Researcher: The starting design is a 67-residue minibinder against B9 domain-containing protein 2.

Target: MAEVHIIGQIREAKDFPKPHLFCKWHLHIGNNWKVIEGKCEGQTQVAWSQFDNVCRWSFPVDIHLATAGLQGWPKIYIEVYHLDWLGRAHLFGYGLVTVPSSPGNHKLDCYTWRPFGSLKERFTQFFLGGGVHLRYPDWILSPGERYKLSTEAMGVVSFDLSVILRNFTNYGVEYQ

Starting binder: NEEEYYRRLYPNDQIMIEIIERAIERFSKDDDDDDEQFLRVLEKLLEKNQKWLKKLEKVIEQFEKEK

How does it sit?

Modeller: Binder helix 1 runs from the target's W48 loop, past P60, across strands carrying I7 and I164. An acidic loop meets target R166, and helix 2 passes target P103 and R56. All structures and binding outcomes here are computed predictions, not measurements.

Researcher: What about Y to M at position 5, A to V at 23 and L to N at 45?

Modeller: In helix 1, Y5 lies against target A47, W48, Q50 and R56, hydrogen-bonding to R56's backbone, and A23 grazes target I7. In helix 2, L45 brushes target N105 and S162. Predicted affinity decreases sharply. V23 rests on target I7, but M5 keeps only W48 and Q50. Lost ring packing or a polar position 45 could be responsible.

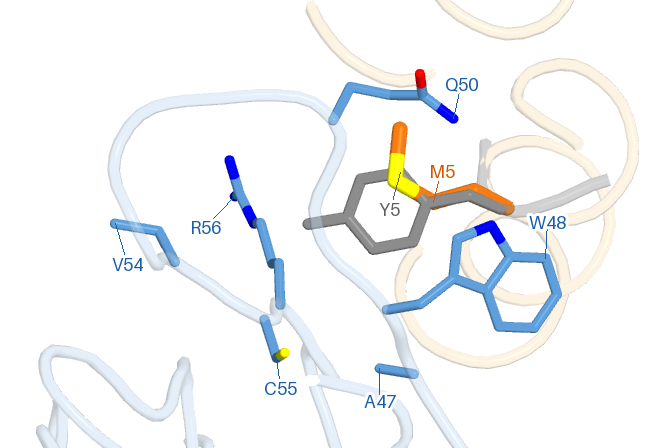
Y to M at position 5 near target W48 and R56, with the old side chain gray, the new orange and target residues blue. Only one of the repeated predictions is pictured each time, with dashes for its possible hydrogen bonds; the description keeps to bonds found in a majority of the models.

Researcher: And E to V at position 2, F to Q at 27 and D to M at 33?

Modeller: Binder E2 touches target F51, F27 in helix 1 covers target H5, I164 and R166, and loop residue D33 has no steady partner. This design ranks far worse and cannot be placed reliably, so contacts cannot explain it.

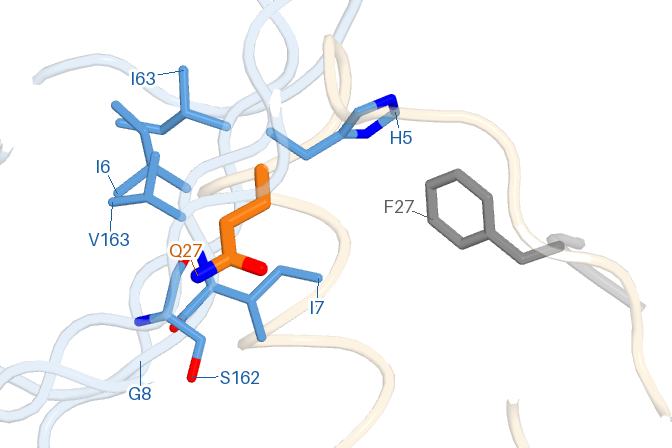
F to Q at position 27, overlaid on the earlier pose near target H5 and I7.

Researcher: F to Y at position 27, Q to F at 37 and V to S at 41?

Modeller: Binder F27 covers that same patch. In helix 2, Q37 bonds to target Q176's backbone and V41 grazes target N105. Predicted affinity increases, and this becomes the current lead. Y27 hydrogen-bonds to target H5 while retaining I164 and R166, F37 lies on target P103 and G104, and S41's backbone bonds to target N105. The added hydroxyl and nonpolar packing plausibly help, though no edit is isolated.

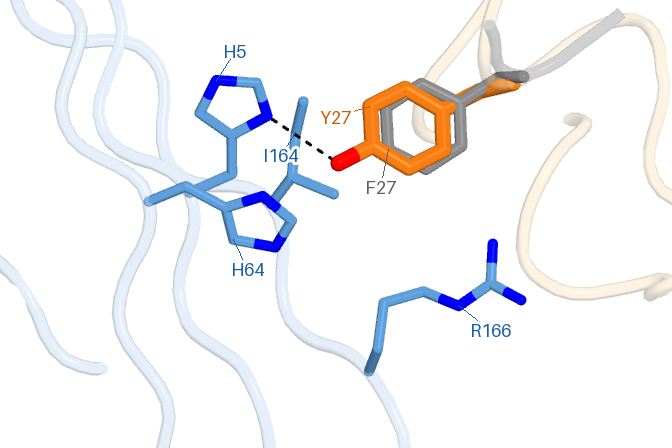
F to Y at position 27, with target H5, I164 and R166.

Researcher: From there, Y to Q at position 5, F to D at 38 and L to M at 45?

Modeller: Binder Y5 holds the target's W48 loop, L45 brushes target S162, and F38 in helix 2 contacts target P103, I164, L165 and Y175. Computed binding is about level, so the lead stays. Q5 bonds to target W48's backbone, D38 forms a salt bridge with target R166, and M45 meets target L161 and S162. These may offset the lost rings.

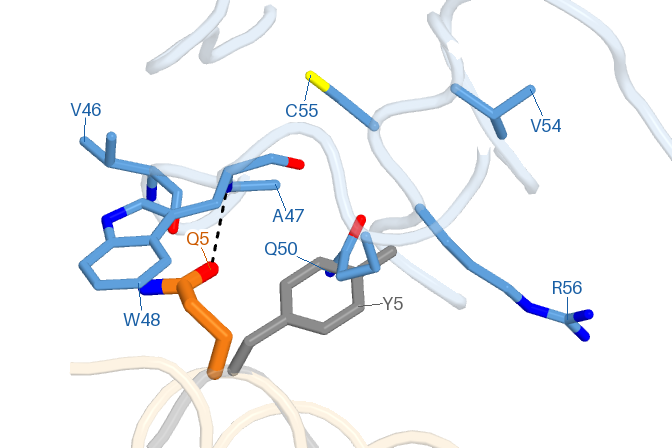
Y to Q at position 5, with target A47 and W48.

Researcher: Y to H at position 6, L to Q at 42 and K to I at 48?

Modeller: Binder Y6 hydrogen-bonds to target Q50; in helix 2, L42 rests on target I164 and K48 grazes target D160. The result is a much poorer predicted binder. H6 only brushes target Q50, I48 has no steady partner, and Q42 bonds to target N105 and S162. Those bonds may not repay the lost hydrophobic contact.

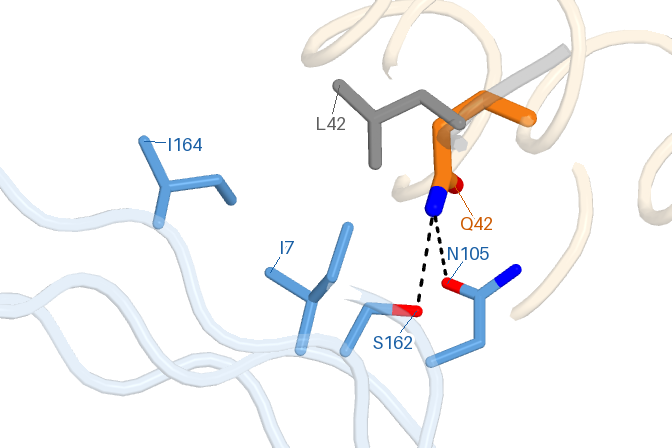
L to Q at position 42, with target N105, S162 and I164.

Researcher: Y to Q at position 5, M to L at 16 and L to M at 45?

Modeller: Binder Y5 and L45 sit as before, and M16, midway along helix 1, spans target I7, G8, Q9 and P60. The ranking hardly moves. Q5 again bonds to target W48, and L16 keeps only target G8 and Q9, but M45 reaches target G8, L161 and S162, perhaps compensating.

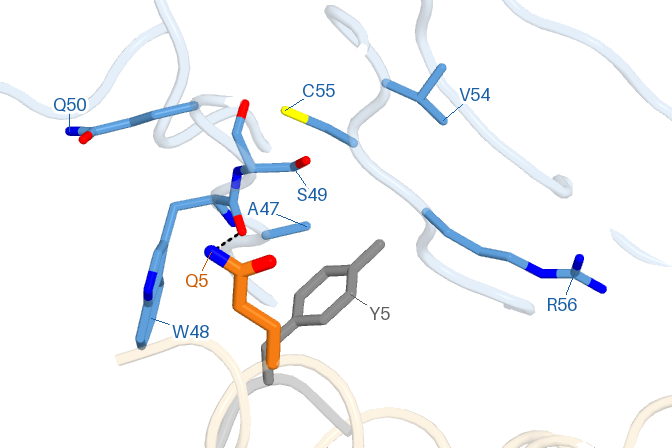
Y to Q at position 5, with target W48 and Q50.

Researcher: What of N to A at position 12, R to N at 26 and F to M at 38?

Modeller: Binder N12, in helix 1, hydrogen-bonds to target Q45 and W57's backbone while touching S58 and P60. R26 bonds to target H64, and F38 covers the target's I164 patch. These edits are predicted to impair binding. A12 keeps only target S58, M38 only target I164, and N26 nothing steady. The missing hydrogen bonds probably contribute.

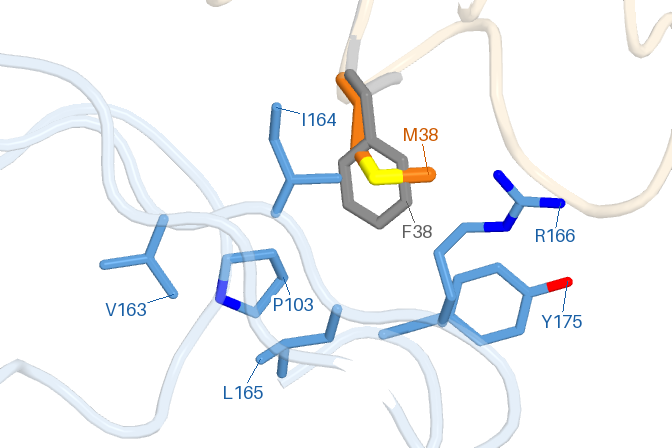
F to M at position 38, with target P103, I164 and Y175.

Researcher: N to D at position 12, D to G at 13 and F to G at 37?

Modeller: Binder N12 bridges target Q45 and W57, D13 bonds to target Q9 and S58, and F37 covers target P103 and G104. Computed binding goes down steeply. D12 retains just target P60, and neither glycine holds a contact. Aspartate lacks asparagine's side-chain hydrogen-bond donor, and the glycines may also loosen both helices.

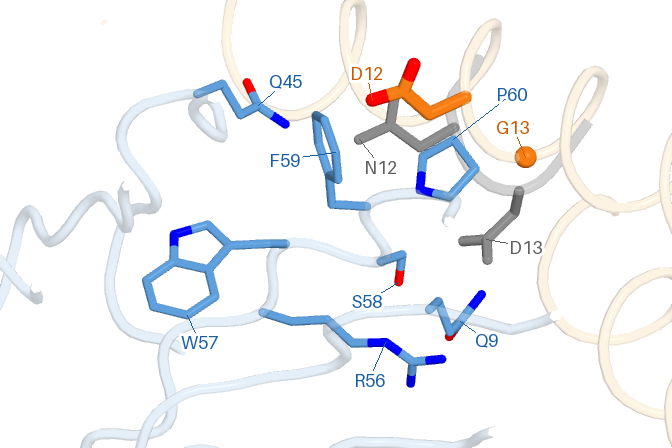
N to D at position 12 and D to G at 13, with target Q9, Q45 and W57.

Researcher: Y to Q at position 5, D to T at 35 and L to F at 45?

Modeller: Binder Y5 holds the target's W48 loop, D35 in helix 2 pairs with target R166, and L45 brushes target S162. This ranks far worse. Q5 bonds to target W48, T35 loses the salt bridge, and F45 meets target G8 and D160. Since Q5 is tolerated in earlier designs, the lost charge or bulky phenylalanine seems the likelier cause.

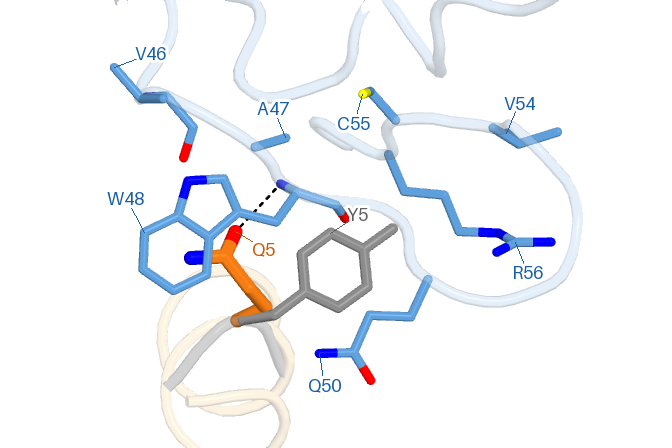
Y to Q at position 5, with target V46, W48 and R56.

Researcher: N to D at position 12, D to E at 35 and F to Y at 37?

Modeller: Binder N12 bonds to target Q45 and W57, D35 pairs with target R166, and F37 covers target P103. Predicted affinity decreases greatly, and no dependable pose emerges. Contacts offer no explanation, though position 12 is again a suspect.

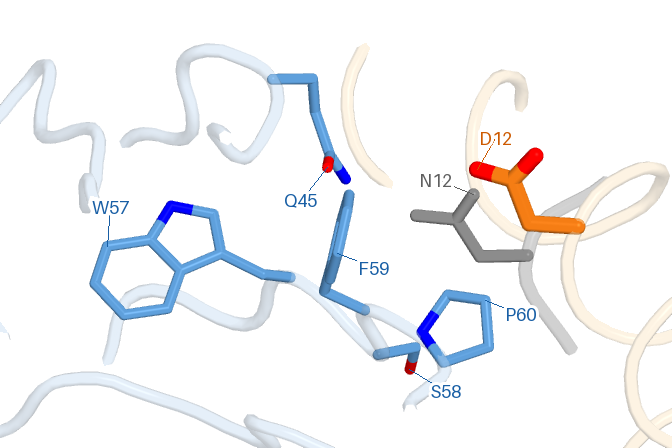
N to D at position 12, overlaid on the earlier pose near target Q45 and W57.

Researcher: How about Y to Q at position 5, D to E at 30 and W to E at 52?

Modeller: Binder Y5 lies on target W48, loop residue D30 pairs with target R166, and W52 in helix 2 leans on target R56. Predicted affinity is essentially unchanged. Q5 bonds to target W48, E30 keeps the salt bridge, and E52 forms one with target R11, possibly replacing the tryptophan's contribution.

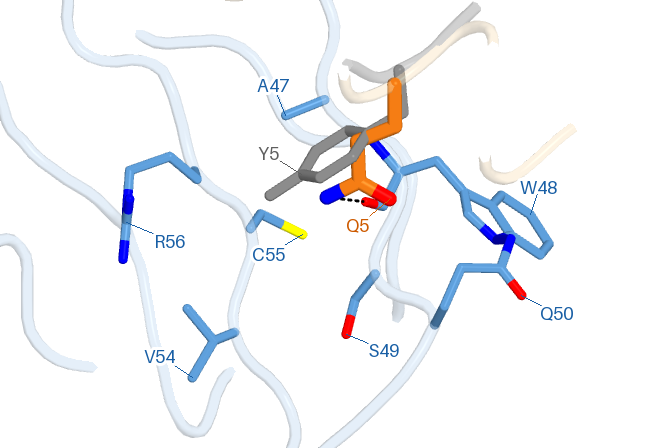
Y to Q at position 5, with target W48, S49 and Q50.

Researcher: Y to F at position 6, N to G at 12 and K to R at 44?

Modeller: Binder Y6 bonds to target Q50, N12 to target Q45 and W57, and K44 grazes target N105. This is a far poorer predicted binder, with no trustworthy placement. Removing two hydrogen-bonding groups is a plausible cause, but contacts cannot confirm it.

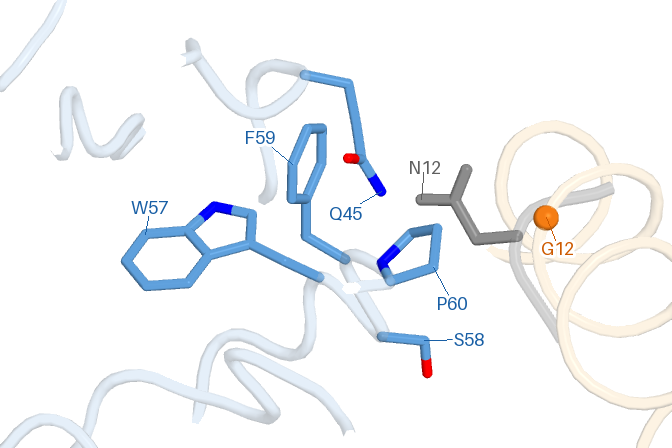
N to G at position 12, overlaid on the earlier pose near target Q45 and W57.

Researcher: D to E at position 30, D to N at 34 and F to D at 38?

Modeller: Binder D30 pairs with target R166, D34 touches target Y175, and F38 covers the target's I164 patch. The design ranks better and becomes the current lead. E30 now lies along target R166 as well as pairing with it, D38 adds a salt bridge there while keeping target I164, and N34 only skims the target. Acids gathering around the arginine may help. However, E30 and D38 each appear in a level design, so neither earns sole credit.

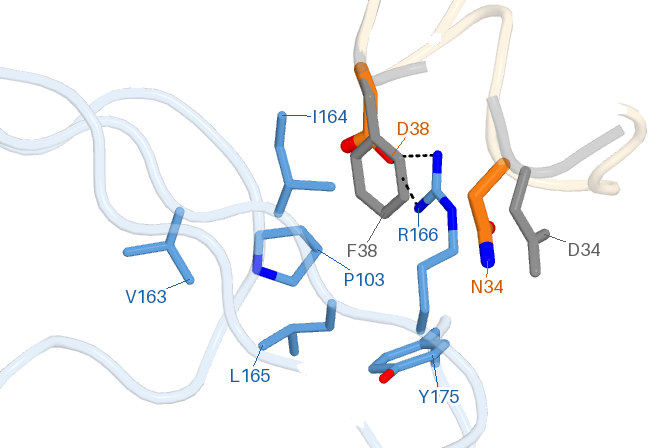
F to D at position 38 and D to N at 34, with target I164, R166 and Y175.

Researcher: On that lead, E to A at position 2, L to V at 9 and L to Q at 42?

Modeller: Binder E2 grazes target W48 and Q50, L9 contacts target R56 and W57, and L42 rests on target I164. Computed binding goes down. A2 has no steady contact, V9 keeps both partners, and Q42 again trades target I164 for bonds to N105 and S162, suggesting that nonpolar packing suits this spot.

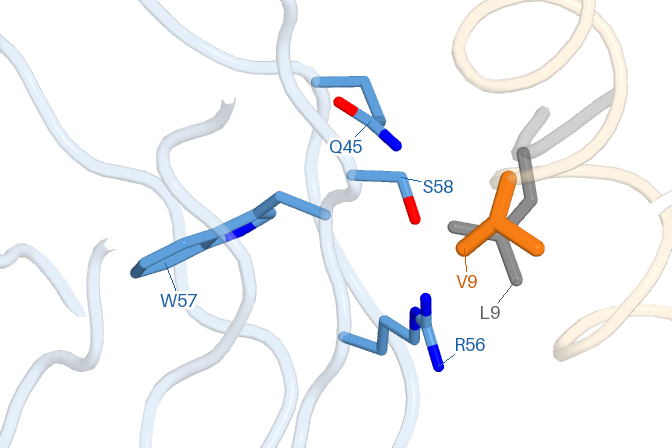
L to V at position 9, with target R56 and W57.

Researcher: Y to W at position 5, R to E at 8 and L to I at 42?

Modeller: Binder Y5 bonds to target R56's backbone, R8 touches target Q45 and bonds to V46's backbone, and L42 meets target I164. The edits are predicted to impair binding severely. I42 keeps its contact, but both backbone bonds disappear. Glutamate cannot replace arginine as a donor, which may loosen this end of helix 1.

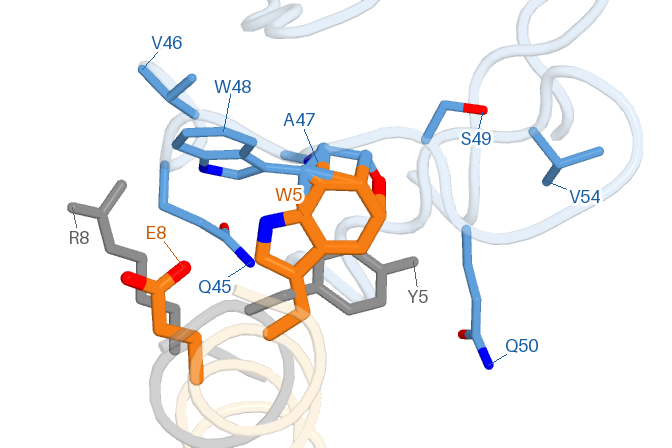
Y to W at position 5 and R to E at 8, with target Q45, V46 and W48.

Researcher: E to Y at position 2, D to Y at 32 and S to H at 41?

Modeller: Binder E2 skims target Q50, loop residue D32 pairs with target R166, and S41's backbone bonds to target N105. Computed binding holds about steady. Y2 rests on target Q50, and H41 keeps the backbone bond while contacting target G104 and N105. That packing may balance the salt bridge lost at position 32.

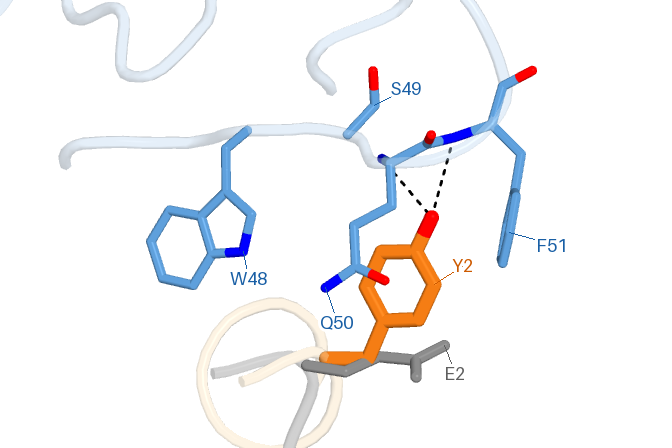
E to Y at position 2, with target W48 and Q50.

Researcher: Y to A at position 5, R to M at 26 and E to D at 30?

Modeller: Binder Y5 holds the target's W48 loop, R26 now grazes target E3 and H64, and E30 pairs with target R166. Predicted affinity decreases. A5 loses target A47 and R56, M26 brushes target H5, and binder D30 and D32 both let go of target R166. Weakening two patches together may explain it.

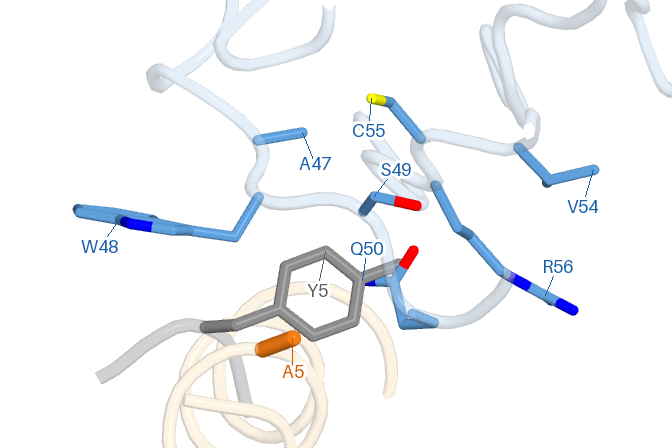
Y to A at position 5, with target A47, W48 and R56.

Researcher: D to I at position 13, M to A at 16 and E to D at 30?

Modeller: Binder D13 bonds to target S58, M16 spans target I7 to Q9 and P60, and E30 pairs with target R166. This ranks about the same. I13 lies against target S58, A16 makes only glancing contact, and D30 keeps the salt bridge. A new bond from binder N49 to target Q9 may compensate.

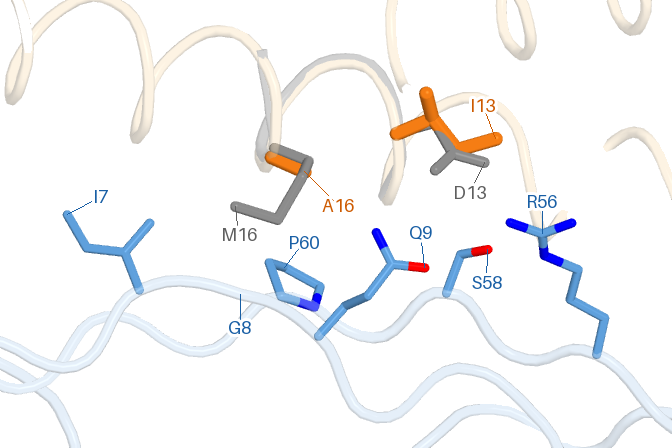
M to A at position 16 and D to I at 13, with target Q9, S58 and P60.

Researcher: Which design is best overall?

Modeller: The one carrying Y27, F37 and S41, then E30, N34 and D38. It ranks better than the start, with a confidently predicted interface.

Final binder: NEEEYYRRLYPNDQIMIEIIERAIERYSKEDDDNDEFDLRSLEKLLEKNQKWLKKLEKVIEQFEKEK

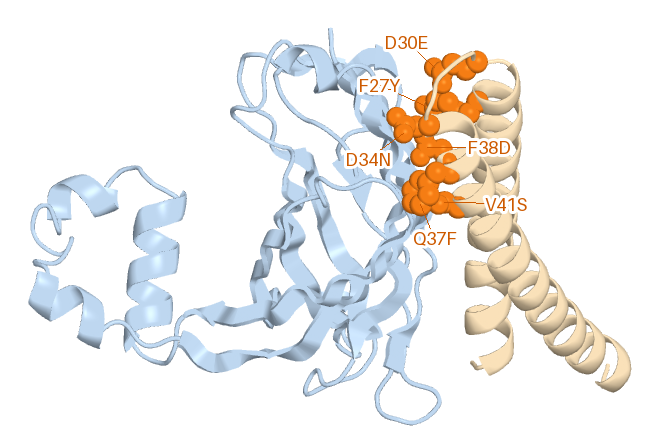
The final complex, with the target pale blue, the binder pale orange and side chains differing from the start as orange spheres.

Researcher: What does this target want from a binder?

Modeller: Edits come in groups, so these preferences are inferred. On helix 1, the predictions favor hydrogen-bond donors, R8 and especially N12, facing target Q45, V46 and W57. They accept tyrosine or glutamine at 5 beside target W48, and favor tyrosine at 27 against target H5 and I164. Further along, they favor binder acids at 30, 35 and 38 around target R166, phenylalanine at 37 on target P103, and leucine at 42 on target I164. Binder positions 16, 32 and 52 look more forgiving. The predictions argue against replacing N12, reversing the charge at 8, making 42 polar or putting glycine in the helices.